Side-chain variants of a minibinder against nucleoside 2-deoxyribosyltransferase

The target was nucleoside 2-deoxyribosyltransferase, with the sequence: MLAYNVYLAGPDVFLNNAIEHGEKLKTLCLKHGLIGHFPLDNKISLSPNKKHSNALSIYNSNTKLIDMCDGLIANIEPFRGVSADPGTAFEIGYAVAKNKLVALYTSDKSFYRHRVENSRYQGDKWNVEDFDMVDNLMLLAATDNIVYESFEKAIKELAKRFIEL

The starting design was an 81-residue minibinder: SDDPNETPAQKAARLAYEDSVLVERLGLFQKDLAHYQRIRAGFPPGSEDDREYAEFVRILEVSIAQFKQALREVRAAQAAL

In silico complex, binder last:
């Protein structure tokens, strides 16, 4: 019998209570028969005087974890702006390239164009993409423009897809 | 990997990478297993929470067994080099 493993991507790692939050997400994964992997689970020893080495260690740890997972669940909620966390965006692309099953979720399903129009970026020098997508097309097109409104709905979808394998 | 162009040196490096990843994940699974067993011990035996956390432990044990088997296979392949 196989137990499927999923990487938990998102700006959630930046929460003040990220460790407690990660435990809640992992427990929700288990409730749906999946093993969740939260990036902070690797207690990488970080030295304040080795910032670039620390960053490389985190990068290597996260990509190794994705390599070992069967899928990825990503929180693409707008983070410090109108778009998803760029680290999360990278991890989505990495997982898609590695043929992992990917499910996206957000608390804000508004179209990207509307978020730009309702932000301090309205009328700036940059044209705004307009594909009726909740974020940049590079995040959504490979996952058929499907975004769930919650973490648990994304888990349920991945669990269903793993059974169908 | 089934790359037919993989050199013996590339295969050795790949197997060493796979070994290191499996060992790291097994460590994390064992840590999580202990965590959920500790939480479970705080519930009345036979309670709904006791049964739910028993299932979490079972799922983790399945993954541990799977990764232990994968590690044995990697180490058998390393020994055959």
């Amino acid at each position: 019998m196989l137990a499927y493993n999923v990487y938990l991507a998102g700006p959630d790692v930046f929460l003040n209570n990220a460790i407690e939050h990660g435990e809640k997400l992992k427990t929700l994964c288990l409730k749906h028969g999946l093993i969740g992997h939260f990036p902070l689970d690797n207690k990488i020893s970080l030295s304040p005087n080795k910032k670039h080495s620390n960053a490389l260690s985190i990068y290597n740890s996260n990509t190794k974890l994705i390599d070992m997972c069967d899928g990825l669940i990503a929180n693409i909620e707008p983070f410090r702006g109108v778009s998803a966390d760029p680290g999360t965006a990278f991890e989505i692309g990495y997982a898609v390239a590695k043929n992992k099953l990917v499910a996206l979720y957000t608390s804000d399903k508004s179209f990207y164009r509307h978020r730009v129009e309702n932000s301090r970026y309205q009328g700036d020098k940059w044209n705004v993409e307009d594909f009726d997508m909740v974020d940049n097309l590079m995040l959504l097109a490979a996952t058929d423009n499907i975004v769930y409104e919650s973490f648990e709905k994304a888990i349920k979808e991945l669990a269903k897809r793993f059974i169908e394998l | 990997s089934d790359d037919p162009n993989e050199t013996p040196a590339q295969k050795a490096a790949r197997l060493a990478y796979e070994d290191s990843v499996l060992v790291e994940r097994l460590g994390l699974f064992q840590k999580d297993l202990a965590h959920y067993q500790r939480i479970r011990a705080g519930f009345p035996p036979g309670s709904e929470d006791d049964r739910e956390y028993a299932e979490f432990v079972r799922i983790l044990e399945v993954s541990i067994a799977q990764f232990k088997q994968a590690l044995r296979e990697v180490r058998a392949a390393q020994a055959a080099l």

All structures and outcomes reported here were computed from a structural model, and although plausible, none has been checked by experiment.

The first round combined V21->A and F56->L. On the binder's first helix, V21 had rested against target K64 and M68, while on its second helix F56 had covered target T27, L30 and K31. The variant was predicted to bind far more weakly than the starting design, which remained the parent, the best design so far and the basis for the next mutation. No reliable bound arrangement emerged. Both mutations removed nonpolar surface, but this round could not separate their effects.

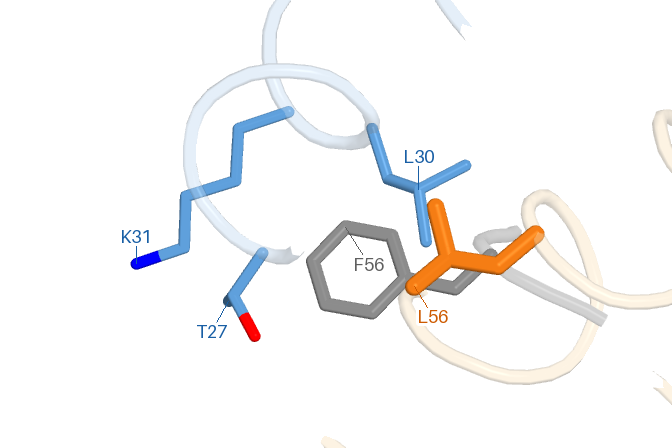
Binder mutation F56->L, with the old side chain in gray, the new one in orange and target T27, L30 and K31 in blue. Throughout, dashed lines are the polar contacts of just the one model drawn; only those that persist from model to model count as bonds in the text.

The second round made E24->F, replacing a first-helix glutamate that lay against target N42. This mutation was predicted to impair binding and was dropped. The ring kept the N42 contact and also reached target K64, L65 and M68. Around it, binder Y17 left target K64, and binder R25 exchanged its contacts with target N42 and L65 for a hydrogen bond to the M68 backbone. Touching more of the target was evidently not enough, perhaps because a rigid ring fitted the site awkwardly.

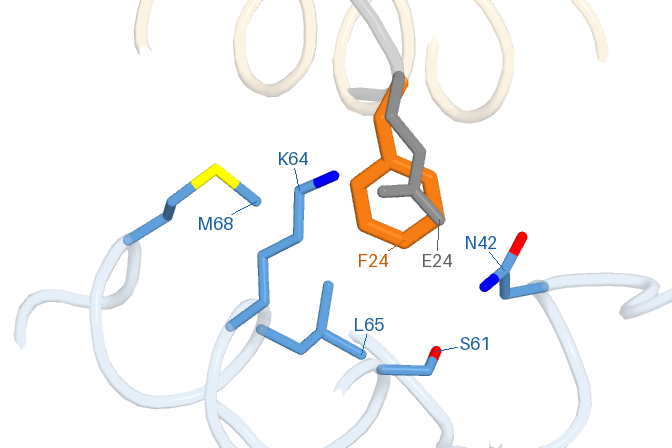
Binder mutation E24->F beside target N42, K64, L65 and M68.

Next, I59->F changed a second-helix isoleucine that sat against target L30, G33 and I35. The result was expected to be a much weaker binder, and it could not be placed on the target with confidence. Since both side chains are hydrophobic, the likely difficulty was the size and shape of the ring.

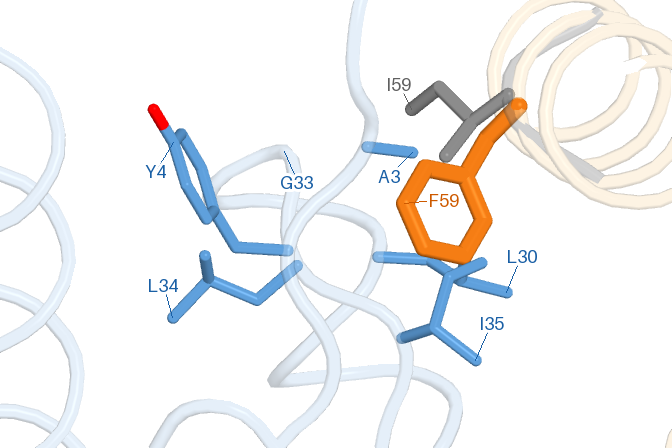
Binder mutation I59->F, superimposed on the parent's pose, near target L30, G33 and I35.

In the fourth round, F56->I replaced the ring that lay across target T27, L30 and K31. Binding was predicted to be severely impaired, and the model found no convincing complex. A short, branched side chain probably could not span the target's leucine and the carbon portions of its threonine and lysine as the flat ring had.

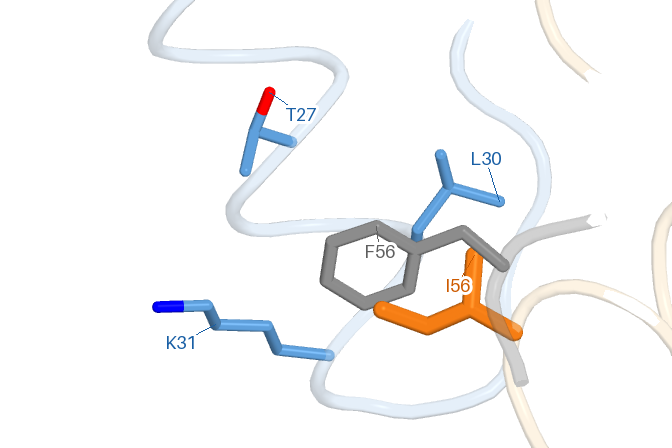
Binder mutation F56->I with target T27, L30 and K31.

The fifth round tested F56->L alone, against the same patch of target T27, L30 and K31. This variant was predicted to bind far more weakly, again without a dependable bound structure. The mutation was therefore sufficient to account for the first round's outcome, leaving the effect of V21->A unknown. Neither leucine nor isoleucine could stand in for F56, which suggested that its breadth or aromatic character mattered.

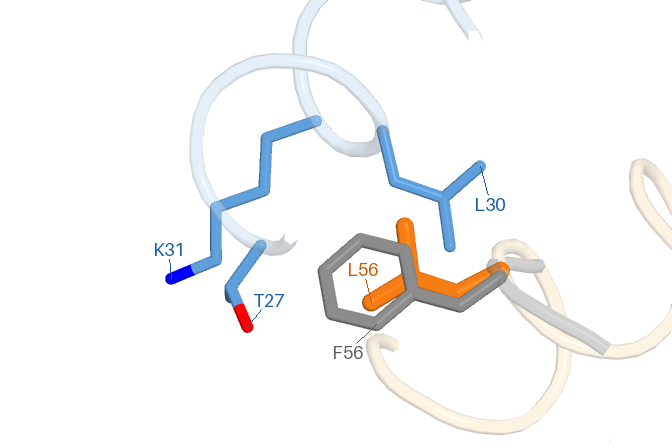
Binder mutation F56->L with target T27, L30 and K31.

The mutation Y36->S replaced a first-helix tyrosine that hydrogen-bonded to target T27 and leaned on target L30. A much weaker binder was expected, and its position on the target was uncertain. Serine retains a hydroxyl but holds it close to the backbone, so it probably could neither reach T27 nor cover L30.

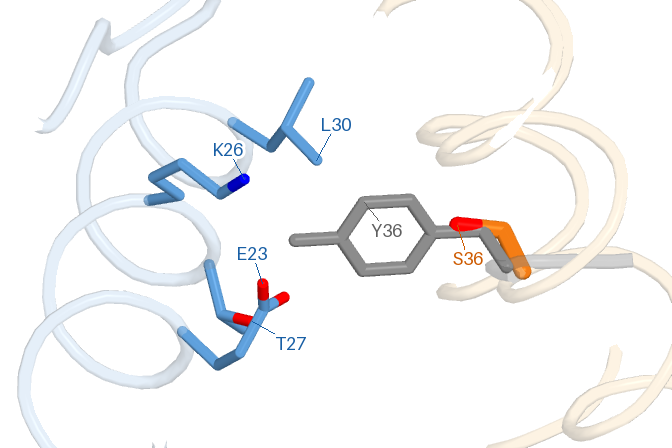
Binder mutation Y36->S near target K26, T27 and L30.

The seventh round paired I59->R with S63->N on the second helix. Binder I59 had touched target L30, G33 and I35, and binder S63 had also met I35. Together the mutations were predicted to impair binding greatly. The arginine hydrogen-bonded to the target's L30 backbone and still met G33, while the asparagine contacted target A3 and I35 and hydrogen-bonded to N5. However, neither R59 nor L60 of the binder now packed against target I35. The new polar bonds may have been poor compensation for that hydrophobic packing.

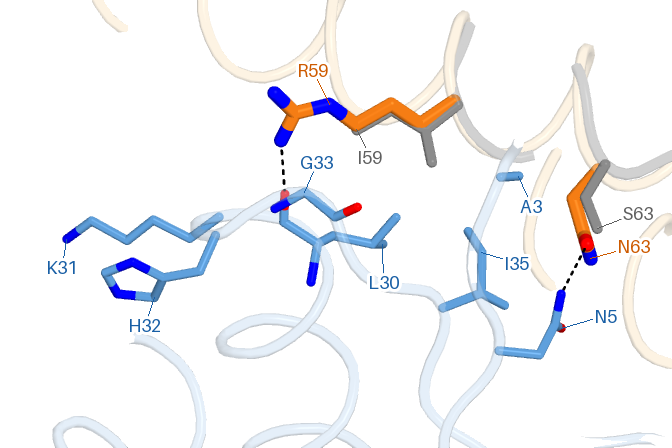
Binder mutations I59->R and S63->N among target A3, N5, L30, G33 and I35.

The eighth round combined I59->V with L60->Q. Both original residues had contacted target I35, and I59 had also reached target L30 and G33. This pair was predicted to bind much more weakly than the parent. Valine kept the isoleucine's partners, but glutamine only grazed target L30 and I35. Elsewhere, binder L28 left target D41, and binder Y36 lost its hydrogen bond to target T27. A polar amide at a hydrophobic patch was a plausible cause, although the smaller valine might have contributed.

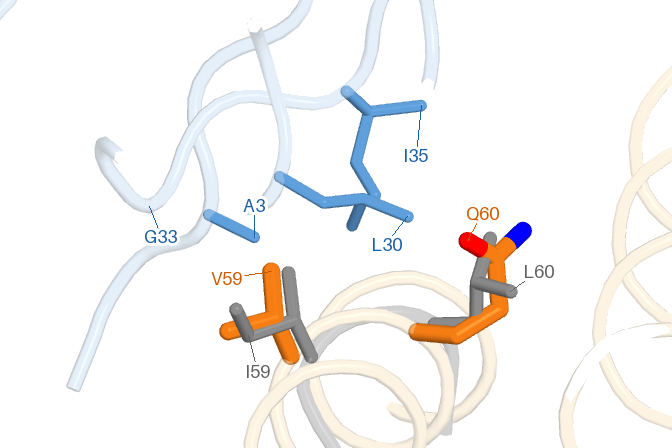
Binder mutations I59->V and L60->Q facing target L30, G33 and I35.

D32->A and E52->N were then introduced together. Binder D32 had formed a salt bridge with target K26 while lying near the like-charged target E23, and binder E52 had lightly brushed target K31. The variant was expected to be a far weaker binder and gave no trustworthy complex. Losing the salt bridge may have outweighed any relief of repulsion, but neither mutation was tested alone.

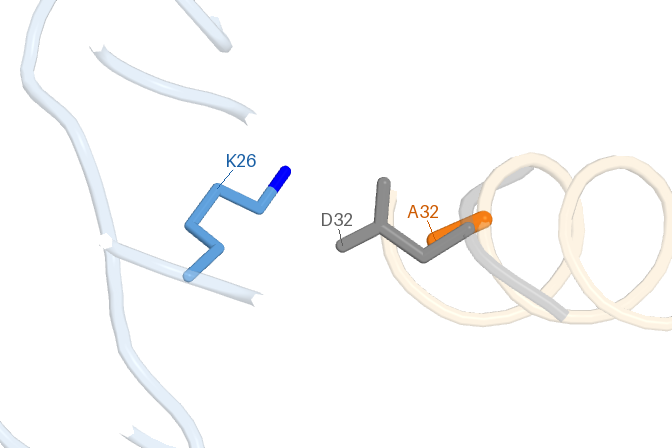
Binder mutation D32->A, superimposed on the parent's pose, beside target K26.

The tenth round made V57->I at a second-helix position with no consistent target contact. Predicted binding was essentially unchanged, and the parent was retained. The isoleucine likewise stayed clear of the target, which probably explained the tolerance. Binder Q66 lost its packing against target L2 at no evident cost.

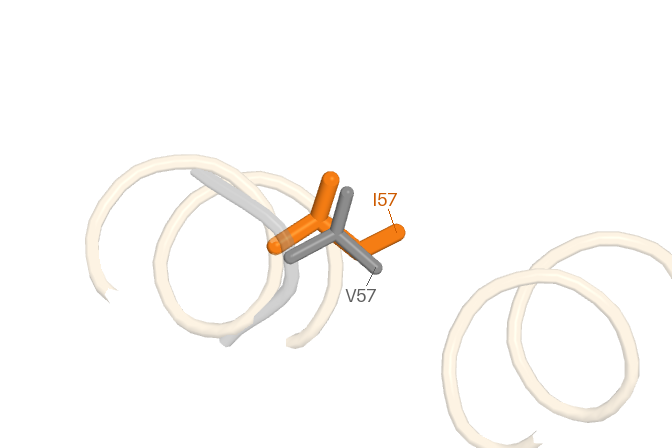
Binder mutation V57->I, with no target residue near enough to be drawn.

In the eleventh round, V21->D replaced the valine that rested on target K64 and M68. It was predicted to impair binding severely. The aspartate made only glancing contact with either residue and formed no salt bridge with the lysine. This site appeared to call for nonpolar packing against the methionine and the lysine's carbon chain, despite the positive charge nearby.

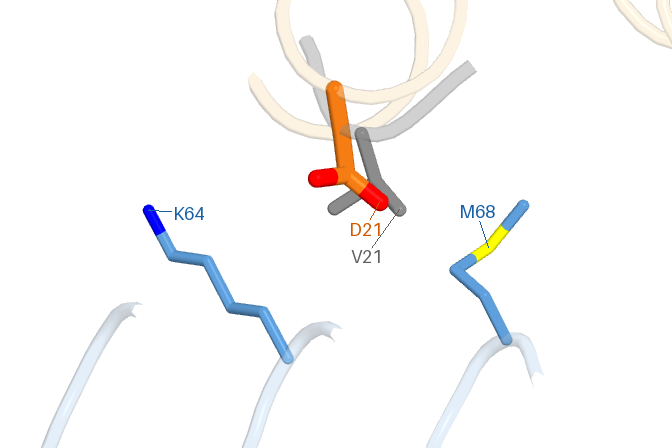
Binder mutation V21->D beside target K64 and M68.

The twelfth round tried E24->Y on the glutamate next to target N42. The variant was predicted to bind more weakly, so the starting design was still the parent. Tyrosine hydrogen-bonded to target N42 and lay against target K64. These contacts did not explain the decline, though it agreed with the earlier result for phenylalanine.

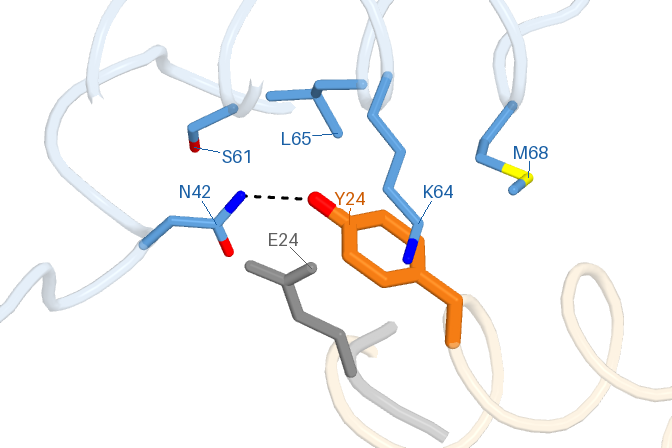
Binder mutation E24->Y near target N42, K64, L65 and M68.

E24->M then replaced the same glutamate, whose packing partner was target N42. This design was predicted to bind more tightly and became the parent. Methionine contacted target N42, K64, L65 and M68, while binder L28 gained target N42 and binder F29 gained target N5. Binder Y17 and R25 changed their contacts as they had with phenylalanine. Because that ring had reached the same target residues, the identity of the partners could not explain the difference. A slender, flexible chain may simply have settled among them with less strain.

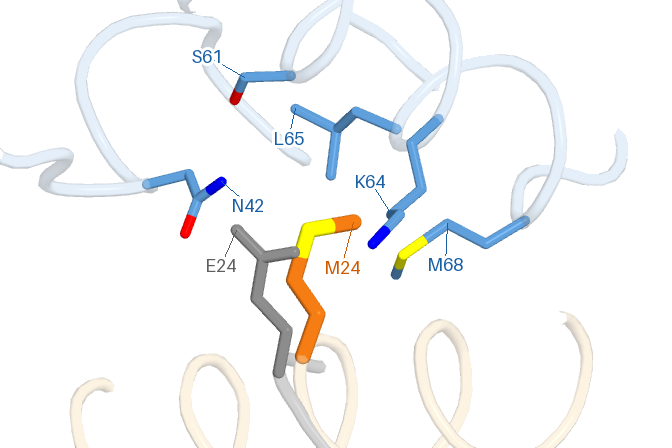
Binder mutation E24->M near target N42, K64, L65 and M68.

On this background, E55->R reversed the charge of a second-helix residue that had no persistent contact with the target. The mutation was predicted to improve binding and was carried forward with M24. The arginine only skimmed target L30 and K31, and target M68 gained contact with binder L28 while losing binder V21. No clear cause emerged from these contacts, although an effect on overall charge or on the helix itself was possible.

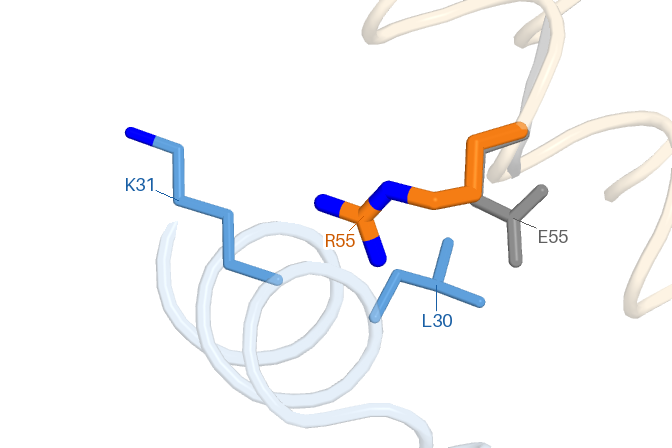
Binder mutation E55->R with target L30 and K31.

The fifteenth round made M24->Y, where the parent's methionine lay against target N42, K64 and L65. The variant was expected to be a much weaker binder and was set aside. Tyrosine retained only N42, and binder L28 lost target N42 and M68, although binder V21 regained M68. This reinforced the inference that a ring could not follow the surface as methionine did.

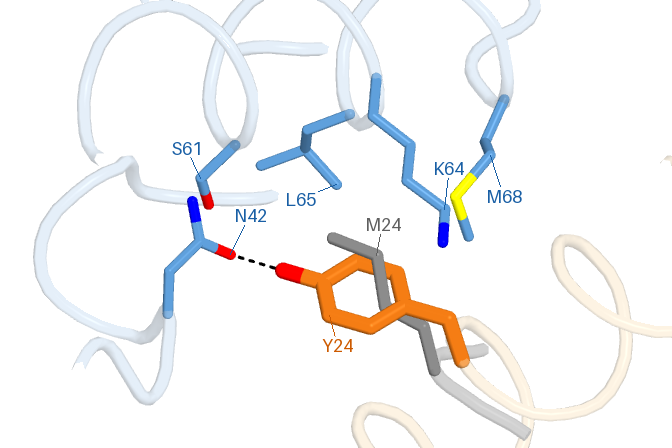
Binder mutation M24->Y among target N42, K64, L65 and M68.

I59->Y was tested next, replacing an isoleucine that in this parent touched target L30 and I35. The design was predicted to bind far more weakly, and isoleucine was kept. Tyrosine held those contacts and added target A3 and G33. On the other helix, binder L28 lost target H37 and M68 and binder F29 lost target N5, though binder Y17 recovered target K64. The bulky ring may have shifted the binder's seating, consistent with the result for I59->F.

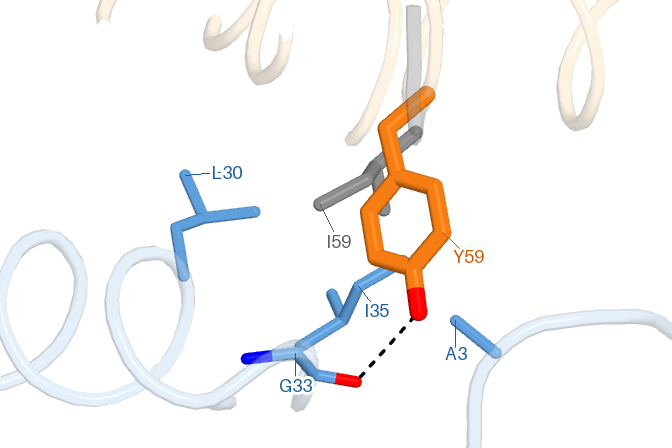
Binder mutation I59->Y facing target A3, L30, G33 and I35.

In the seventeenth round, R25->Q replaced a first-helix arginine that lay against target M68 and hydrogen-bonded to its backbone. The variant was predicted to bind about as tightly as the parent and was not adopted. Glutamine kept the packing without the hydrogen bond. Binder K31 and R55 gained hydrogen bonds to the backbones of target D41 and L30, respectively, and binder V21 regained target M68, while binder L28 lost target H37 and M68. Either the arginine's bond contributed little or these changes offset its loss.

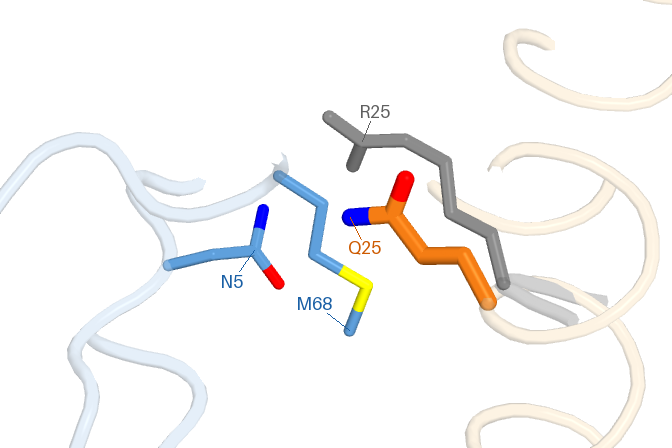
Binder mutation R25->Q beside target N5 and M68.

The eighteenth round combined R25->K with F67->T. Binder R25 had packed against target M68 and bonded to its backbone, and binder F67, on the second helix, had touched target L2. The resulting design was expected to be a stronger binder, and both mutations were kept. Lysine stayed against M68 without the hydrogen bond, and threonine made no lasting target contact. Binder Y17 now met target K64 and D67, and binder V21 returned to target M68. Better seating of the first helix was a possible explanation, but neither mutation could be credited separately.

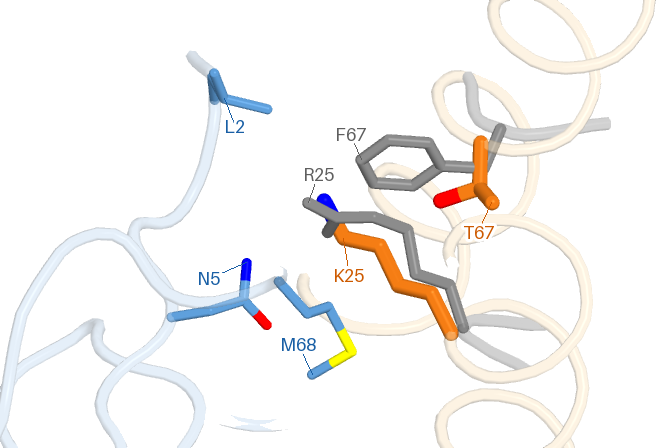
Binder mutations R25->K and F67->T with target L2, N5 and M68.

The best design of the series carried E24->M, R25->K, E55->R and F67->T. It had a confidently modelled interface and was predicted to bind far more tightly than the starting design. Its sequence was: SDDPNETPAQKAARLAYEDSVLVMKLGLFQKDLAHYQRIRAGFPPGSEDDREYARFVRILEVSIAQTKQALREVRAAQAAL

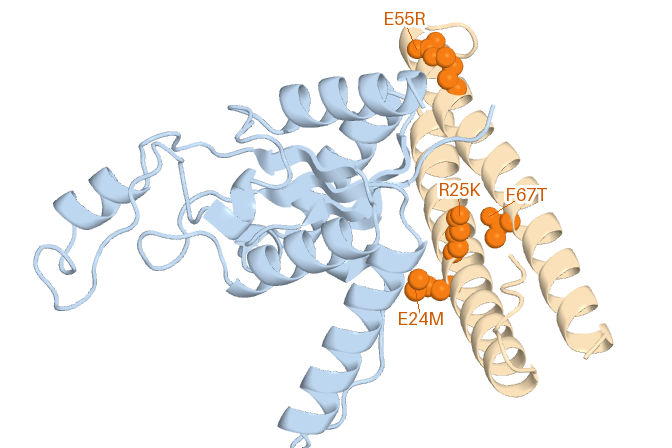
The whole final complex, with the target in pale blue, the binder in pale orange and the side chains that differ from the start as orange spheres.

Taken together, the predictions favored a binder that covered two largely nonpolar regions with closely fitted side chains. Around target T27, L30 and I35, they favored a broad aromatic ring at binder position 56, a tyrosine at 36 able both to pack and to hydrogen-bond, and aliphatic isoleucine and leucine at 59 and 60. Around target K64, L65 and M68, they favored a nonpolar valine at binder position 21 and a flexible methionine at 24. Binder L28 and F29 lay between these regions, against target H37, while binder Y17 and S20 hydrogen-bonded to target D67 and K64, though none of these binder residues was varied. An acid at binder position 32, paired with target K26, also appeared worth keeping, on the evidence of a double mutation.

There was more latitude at binder positions 25, 57 and 67, and arginine was preferred to glutamate at 55. The predictions argued against rings at 24 or 59, smaller side chains at 36 or 56, an acid at 21 and, less certainly, polar residues at 59 or 60. Additional contacts and hydrogen bonds did not by themselves improve predicted binding, which seemed to depend more on a shape that let both helices sit against the target together.